# Reshaping a minibinder's interface with a Hibiscus protein

The starting design is a 93-residue minibinder that lays its fourth and fifth helices across a patch of helices and loops on its target. That target is a mitochondrial transcription termination factor family protein (putative isoform 2) from Hibiscus syriacus, or possibly one domain of it.

Target: MKRCPRLMGYNPCDILSPNINTLLDNGVAKCNIASAICSMPITFVTSPNKFKVKVEEAKEMGFDPSKRMFMVALYAMSMISKPTFKSKVEAFKNFGWTEEDVSGALHRCPKFMLVSEDKSMVMMDFLVNKMGFPSSVIVKRPQVLRGA

Starting binder: EDFLEMLFRKFERFDPDDPEDVKEFLELPDYVHNDDKWKEFFRKKISSEERERFFKLFRRIIGKIKKAKKNNSENEKIAEKLLDIFIQIKENL

This is the structural model for those sequences.
């Protein structure tokens, strides 16, 4: 995976240290933080206040800070705006997903929300309307939406 | 025997009301870890014609389980298995 160019223009201690401390304060394991810095460094390139908000939002969505999935969820949420996220949720609800289904799919594969709404809805339409898959079965395999 | 044609034949003859067909179908992952041909198949790039043939068979099986009103839990497992196979086909394109 290519490294984020924005880190090359910043002092890592000024950007990473407050955000690392926020994660430690919320109970995120050091090994999961280190892994996320290596694999998903863009997650940390934001102001400390915005980062704290994102951490609280991930907790409100039910992601456990002690689990590896927490950093994946935080990454996915950092790559998508709130209006875009809400639009995608409504699009999936139009295919019959409940709030619980969206939450369940998100917990199984947070990165499925990074696929564009148009591509996601093309794949949903294909699976549900052309192939006949029940939309509830797709909730259990949200990774099918990635890489369309 | 060509592994792909064996899969097409198994999918074409699938009867959700036949317990042995359902058992064999649901055991495909167990069958795969004991069969290097299945692993080799999913590493191989499949043609667009082969992909379309799989999709026609998937639609047929999904249609059959929707008409079969006998065991919704079992029919959901069948649909989940088909989606797992679909994901592997998609990743090999």
């Amino acid at each position: 995976m290519k490294r984020c160019p924005r880190l090359m223009g910043y002092n890592p201690c000024d950007i990473l240290s407050p955000n690392i401390n926020t994660l430690l304060d919320n109970g995120v394991a050091k090994c999961n933080i280190a892994s996320a810095i290596c694999s998903m460094p863009i997650t940390f390139v934001t102001s400390p206040n915005k980062f704290k908000v994102k951490v609280e939002e991930a907790k409100e969505m039910g992601f456990d800070p002690s689990k590896r999935m927490f950093m994946v969820a935080l990454y996915a949420m950092s790559m998508i705006s709130k209006p875009t996220f809400k639009s995608k949720v409504e699009a999936f609800k139009n295919f019959g997903w409940t709030e619980e289904d969206v939450s369940g799919a998100l917990h199984r594969c947070p990165k499925f929300m990074l696929v564009s709404e148009d591509k996601s809805m093309v794949m949903m339409d294909f699976l549900v309307n052309k192939m006949g898959f029940p939309s509830s079965v797709i909730v259990k395999r949200p990774q099918v939406l990635r890489g369309a | 025997e060509d592994f792909l044609e064996m899969l097409f034949r198994k999918f074409e003859r699938f009867d959700p009301d036949d317990p042995e067909d359902v058992k064999e179908f649901l055991e495909l992952p167990d069958y795969v870890h004991n069969d290097d041909k299945w692993k080799e198949f999913f590493r191989k790039k499949i043609s667009s014609e082969e992909r379309e043939r799989f999709f026609k068979l998937f639609r047929r099986i999904i249609g059959k389980i929707k008409k079969a009103k006998k065991n919704n839990s079992e029919n959901e497992k069948i649909a989940e298995k088909l989606l797992d196979i679909f994901i592997q086909i998609k990743e090999n394109l």

Residues numbered above 93 always belong to the target; all others named here are the binder's. On helix 4, Phe55, Phe58 and Arg59 gather around Met131, while Ile62 and Lys66 meet the loop at Gly132. On helix 5, Leu82, Leu83, Phe86 and Ile87 cover a largely hydrophobic surface that includes Phe126, Phe133 and Val144. Alongside, Glu76, Glu80 and Asp84 form salt bridges with the basic pair Lys140 and Arg141.

None of these binders was made or tested; structures and binding effects alike are predictions. Each design adds mutations to the template, meaning the best design so far.

## Arginine 59 to tryptophan, aspartate 84 to tyrosine, lysine 90 to tyrosine

With these mutations, the binder is predicted to grip the target far worse. Three charged residues become bulky aromatics, which removes the charge Asp84 offers Arg141. No reliable pose emerges, so the damage cannot be located, and the template stays.

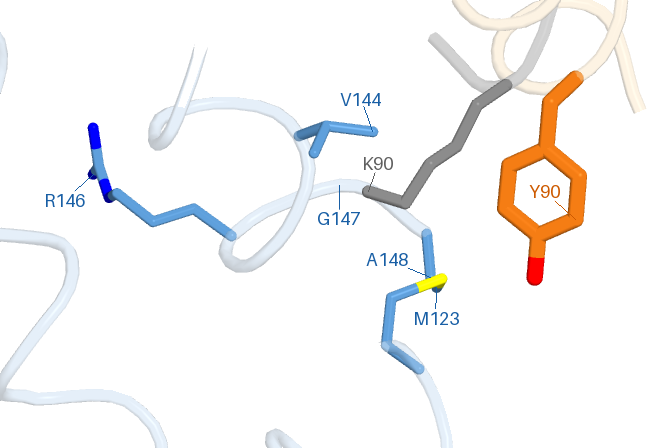
Lysine 90 to tyrosine near Met123 and Arg146, with the old side chain gray, the new one orange and target residues blue. In every panel, a dashed line is a polar contact in that particular model; only those that persist from model to model count as bonds in the text.

## Alanine 79 to isoleucine, glutamate 80 to isoleucine

The predicted effect of this pair is an increase in binding. Ala79 reaches only Val137, whereas Ile79 also lies against Phe133 and Pro134. Ile80 gives up the salt bridges to Lys140 and Arg141 and merely grazes the target. The extra hydrophobic burial at 79 plausibly outweighs that loss, though neither mutation is tested alone. This becomes the template.

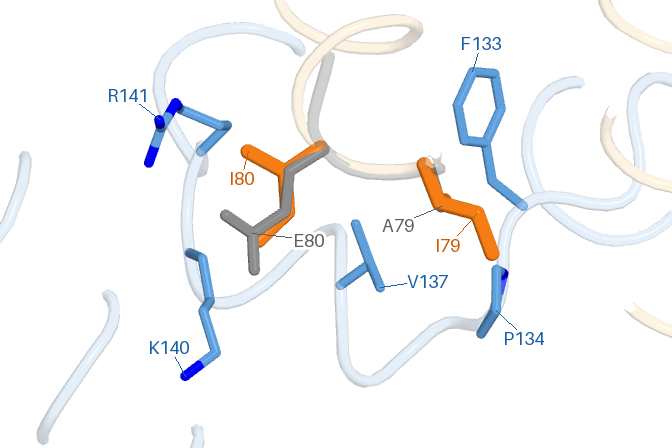
Alanine 79 and glutamate 80 to isoleucine, with Phe133, Pro134, Val137, Lys140 and Arg141.

## Tryptophan 38 to histidine, lysine 90 to isoleucine

Our model suggests that these mutations leave recognition about the same. Neither side chain at 38 has a lasting target contact. Lys90 rests on Met123 and hydrogen-bonds to the Arg146 backbone, while Ile90 only brushes that area, so the bond looks dispensable. Neither mutation is kept.

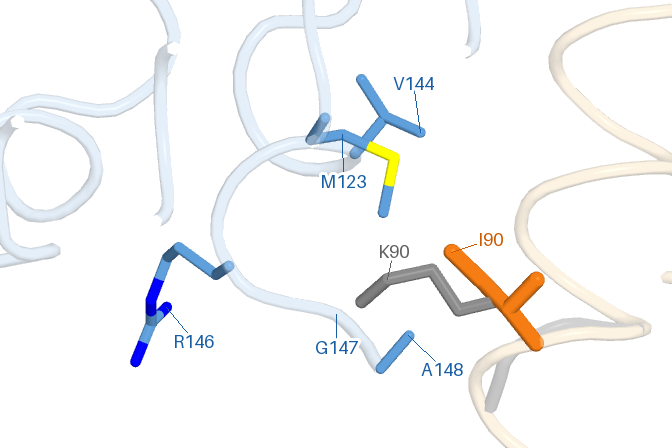
Lysine 90 to isoleucine, near Met123, Val144 and Arg146.

## Phenylalanine 55 to tyrosine, isoleucine 80 to leucine

With this pair, the binder is expected to hold on about as well as the template. Tyr55 preserves the ring's contacts with Phe126 and Met131. Leu80 sits more snugly against Val137, Lys140 and Arg141, to no evident benefit. The template is unchanged.

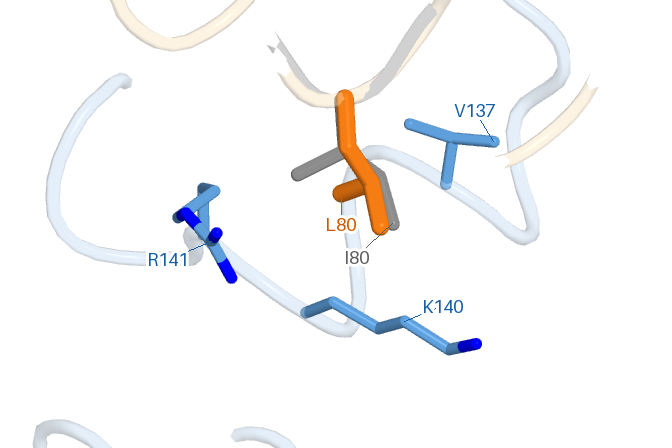
Isoleucine 80 to leucine, beside Val137, Lys140 and Arg141.

## Arginine 59 to tyrosine, lysine 66 to arginine, leucine 82 to methionine

Computed binding falls sharply for this set. Tyr59 extends the contact with Met131 to Lys130 and Gly132, and Met82 still meets Phe133. Arg66, however, loses lysine's hydrogen bond to the Gly132 backbone and its contact with Pro134. Releasing that loop may contribute, and the set is dropped.

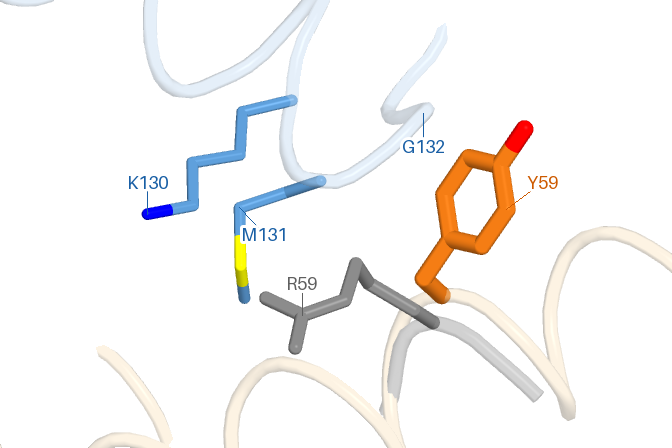
Arginine 59 to tyrosine, with Lys130, Met131 and Gly132.

## Phenylalanine 86 to tyrosine, isoleucine 87 to leucine

The model suggests that these mutations hinder recognition. Tyr86 keeps Phe126, Leu127 and Val144 as neighbours, but a hydroxyl may be costly to bury among them. Leu87 retains Gln143 and Val144 while losing Arg141. Either could be responsible, and neither goes forward.

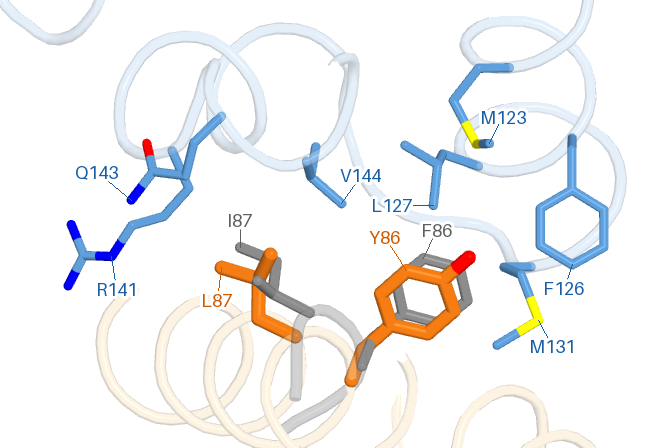
Phenylalanine 86 to tyrosine and isoleucine 87 to leucine, with Phe126, Leu127, Arg141 and Val144.

## Arginine 59 to threonine, leucine 82 to methionine

With these two, the predicted grip is weaker, so the template stands. Short Thr59 only skims Met131, where arginine's long chain lies against it. Met82 keeps leucine's contact with Phe133, but it has now appeared in two poorer designs and may share the blame.

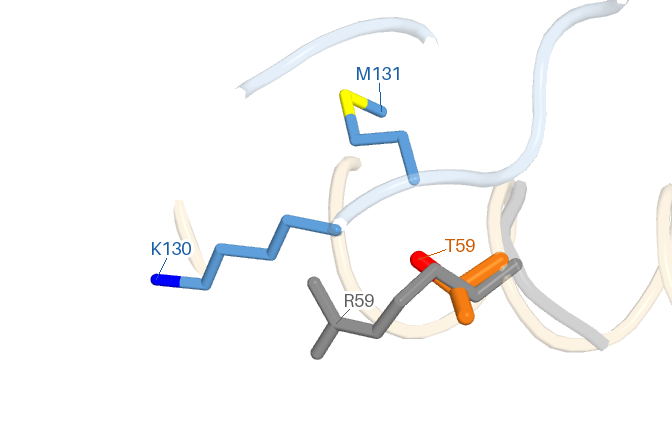
Arginine 59 to threonine, beside Lys130 and Met131.

## Lysine 66 to glutamine, isoleucine 80 to tryptophan

The modelled change is a large decrease in binding. Gln66 preserves the hydrogen bond to Gly132 but loses Pro134 and the positive charge. Trp80 presses on Lys140 and Arg141, which isoleucine scarcely reaches. Perhaps lysine offers more than its hydrogen bond, or the indole is too bulky. Both are discarded.

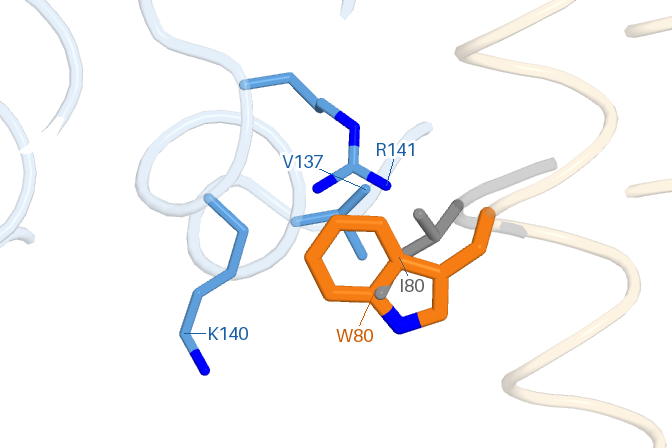
Isoleucine 80 to tryptophan, with Val137, Lys140 and Arg141.

## Glutamate 1 to serine, asparagine 71 to lysine

Our model sees essentially no effect on recognition. That fits two loop positions with no persistent target contact before or after mutation. The template remains as it is.

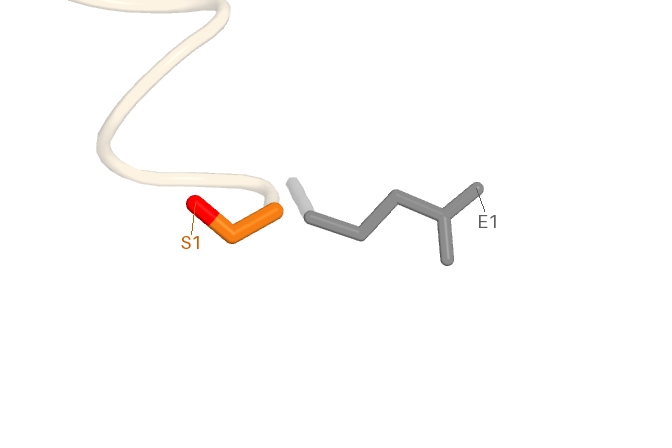
Glutamate 1 to serine, with no target residue close enough to draw.

## Isoleucine 79 to methionine, leucine 83 to lysine, lysine 90 to glutamate

With this trio, the binder is predicted to hold the target far less well. There is no trustworthy pose to inspect. In the template, Leu83 nestles among Phe133, Val137, Arg141 and Val144, so a buried positive charge beside an arginine is a reasonable suspect. None is retained.

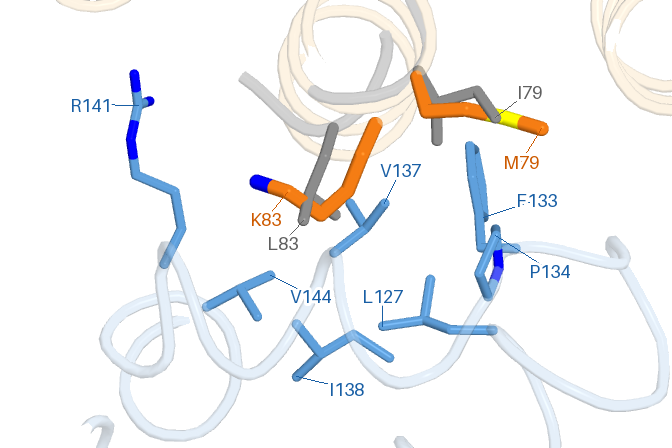
Leucine 83 to lysine and isoleucine 79 to methionine, with Phe133, Val137, Arg141 and Val144.

## Leucine 83 to serine, aspartate 84 to glutamate

Predicted binding drops steeply for this pair, which is set aside. Small, polar Ser83 hardly reaches the surface that leucine covers. Glu84 keeps the salt bridge to Arg141, but both it and Ile87 stop packing against that residue. An underfilled hydrophobic centre seems the likeliest cause.

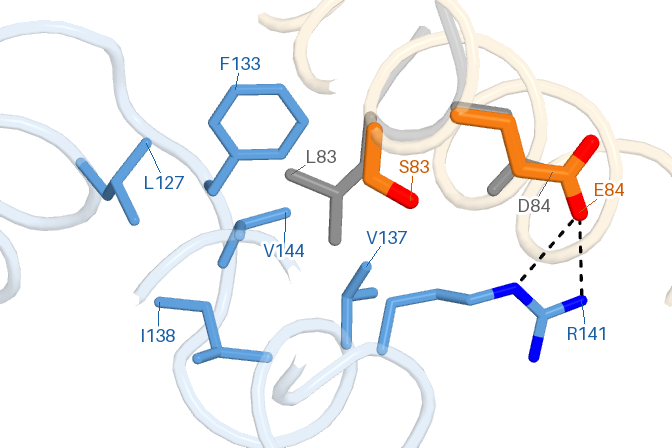
Leucine 83 to serine and aspartate 84 to glutamate, with Phe133, Val137, Arg141 and Val144.

## Phenylalanine 55 to isoleucine, isoleucine 79 to leucine, lysine 90 to valine

The model indicates that this combination impairs recognition. Ile55 keeps Phe126 but loses Met131, Leu79 has the same partners as isoleucine, and Val90 exchanges Met123 and the Arg146 hydrogen bond for Gly147. Losing the ring at 55 may matter, but it is not isolated. The template holds.

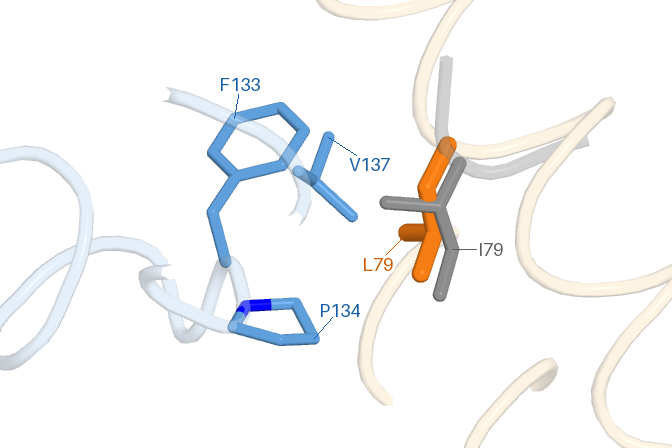
Isoleucine 79 to leucine, with Phe133, Pro134 and Val137.

## Phenylalanine 55 to isoleucine, phenylalanine 86 to tyrosine

With both phenylalanines replaced, the expected grip is poorer. Here Ile55 reaches both Phe126 and Met131, and Tyr86 even adds Met131, so the contacts do not explain the result. Each mutation also appeared in an earlier weaker design, and neither is adopted.

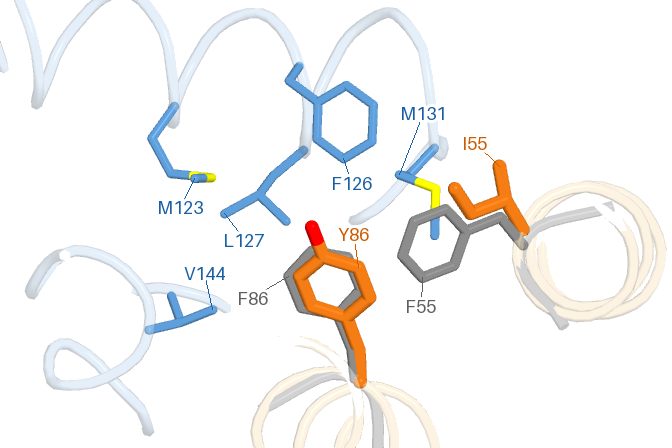
Phenylalanine 86 to tyrosine and phenylalanine 55 to isoleucine, around Phe126, Leu127 and Met131.

## Glutamate 76 to lysine, isoleucine 79 to valine, aspartate 84 to glutamate

The computed result is a large loss of binding, with no dependable pose. Glu76 lightly touches Val137 and Lys140 in the template, so reversing its charge might repel the target. Val79 also offers less hydrophobic surface, and Glu84 lengthens Arg141's partner. All three are left behind.

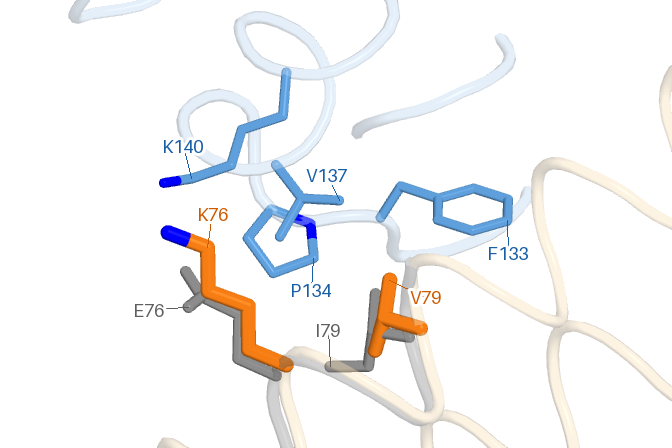
Isoleucine 79 to valine and glutamate 76 to lysine, laid onto the template's pose beside Phe133, Pro134, Val137 and Lys140.

## Aspartate 21 to threonine, phenylalanine 55 to tyrosine, lysine 90 to isoleucine

Our model suggests that these mutations enhance recognition, and the design becomes the template. Position 21 has no stable target contact either way, and Tyr55 keeps Phe126 and Met131. Ile90 trades lysine's contacts for glancing ones, while Phe86 picks up Met123. Tyr55 and Ile90 each appeared earlier in neutral designs, so the gain could come from Thr21 or from the combination; the contacts do not settle it.

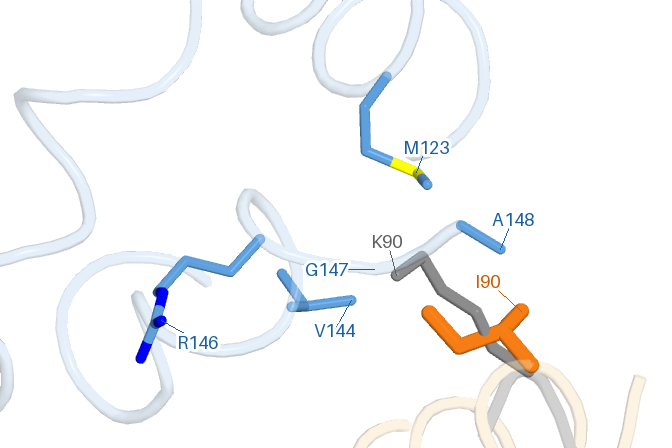
Lysine 90 to isoleucine, with Met123, Val144, Arg146, Gly147 and Ala148.

## Tyrosine 55 to methionine, arginine 59 to glutamate

With this pair, the binder is predicted to grip less well. Met55 keeps Met131 but loses Phe126, while Glu59 stays on Met131 and gains a salt bridge to Lys130. The new ion pair apparently cannot make up for losing the ring, the arginine or both. Neither is kept.

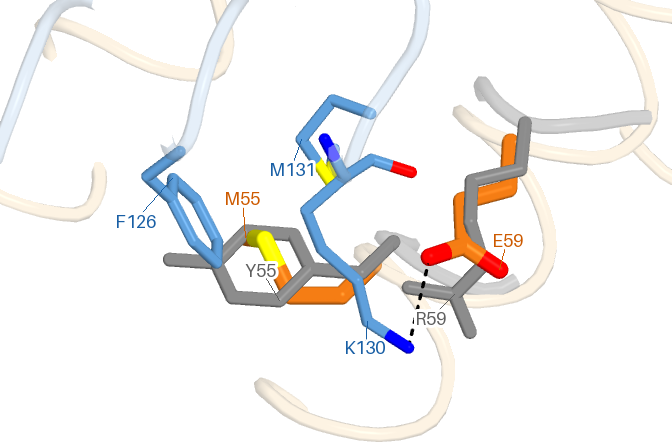
Tyrosine 55 to methionine and arginine 59 to glutamate, with Phe126, Lys130 and Met131.

## The best design and what the target wants

The best design carries aspartate 21 to threonine, phenylalanine 55 to tyrosine, and isoleucine in place of alanine 79, glutamate 80 and lysine 90. It is predicted to bind far better than the start, through a confidently modelled interface.

Final binder: EDFLEMLFRKFERFDPDDPETVKEFLELPDYVHNDDKWKEFFRKKISSEERERFYKLFRRIIGKIKKAKKNNSENEKIIIKLLDIFIQIIENL

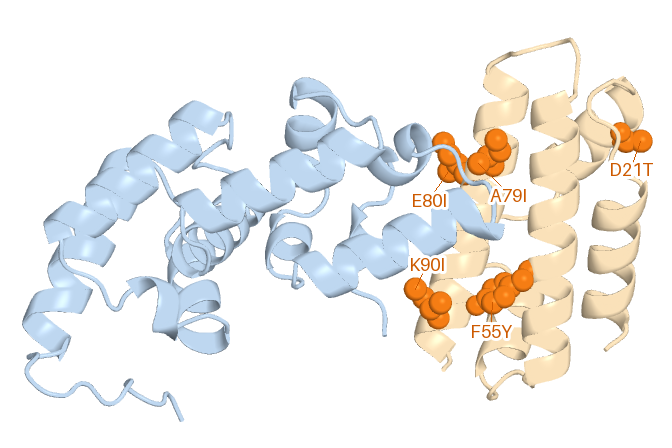
The final complex, with the target pale blue, the binder pale orange and side chains that differ from the start as orange spheres.

The predictions favor a hydrophobic face on helix 5: Ile79, Leu82 and Leu83 around the target's Phe133, Phe86 against Phe126 and Leu127, and Ile87 by Val144, with Asp84 pairing with Arg141. On helix 4 they favor phenylalanine or tyrosine at 55, arginine at 59 along Met131, and lysine at 66 reaching the Gly132 backbone. Phe58 and Ile62 also sit in the interface but are never varied. Position 80 accepts isoleucine or leucine, and 90 accepts lysine or isoleucine.

Because the mutations come in groups, the warnings are inferences. The predictions disfavor designs with a polar or charged residue at 83, a nonaromatic one at 55, tyrosine at 86, tryptophan at 80, or the tested replacements for Arg59, Lys66, Leu82 and Asp84.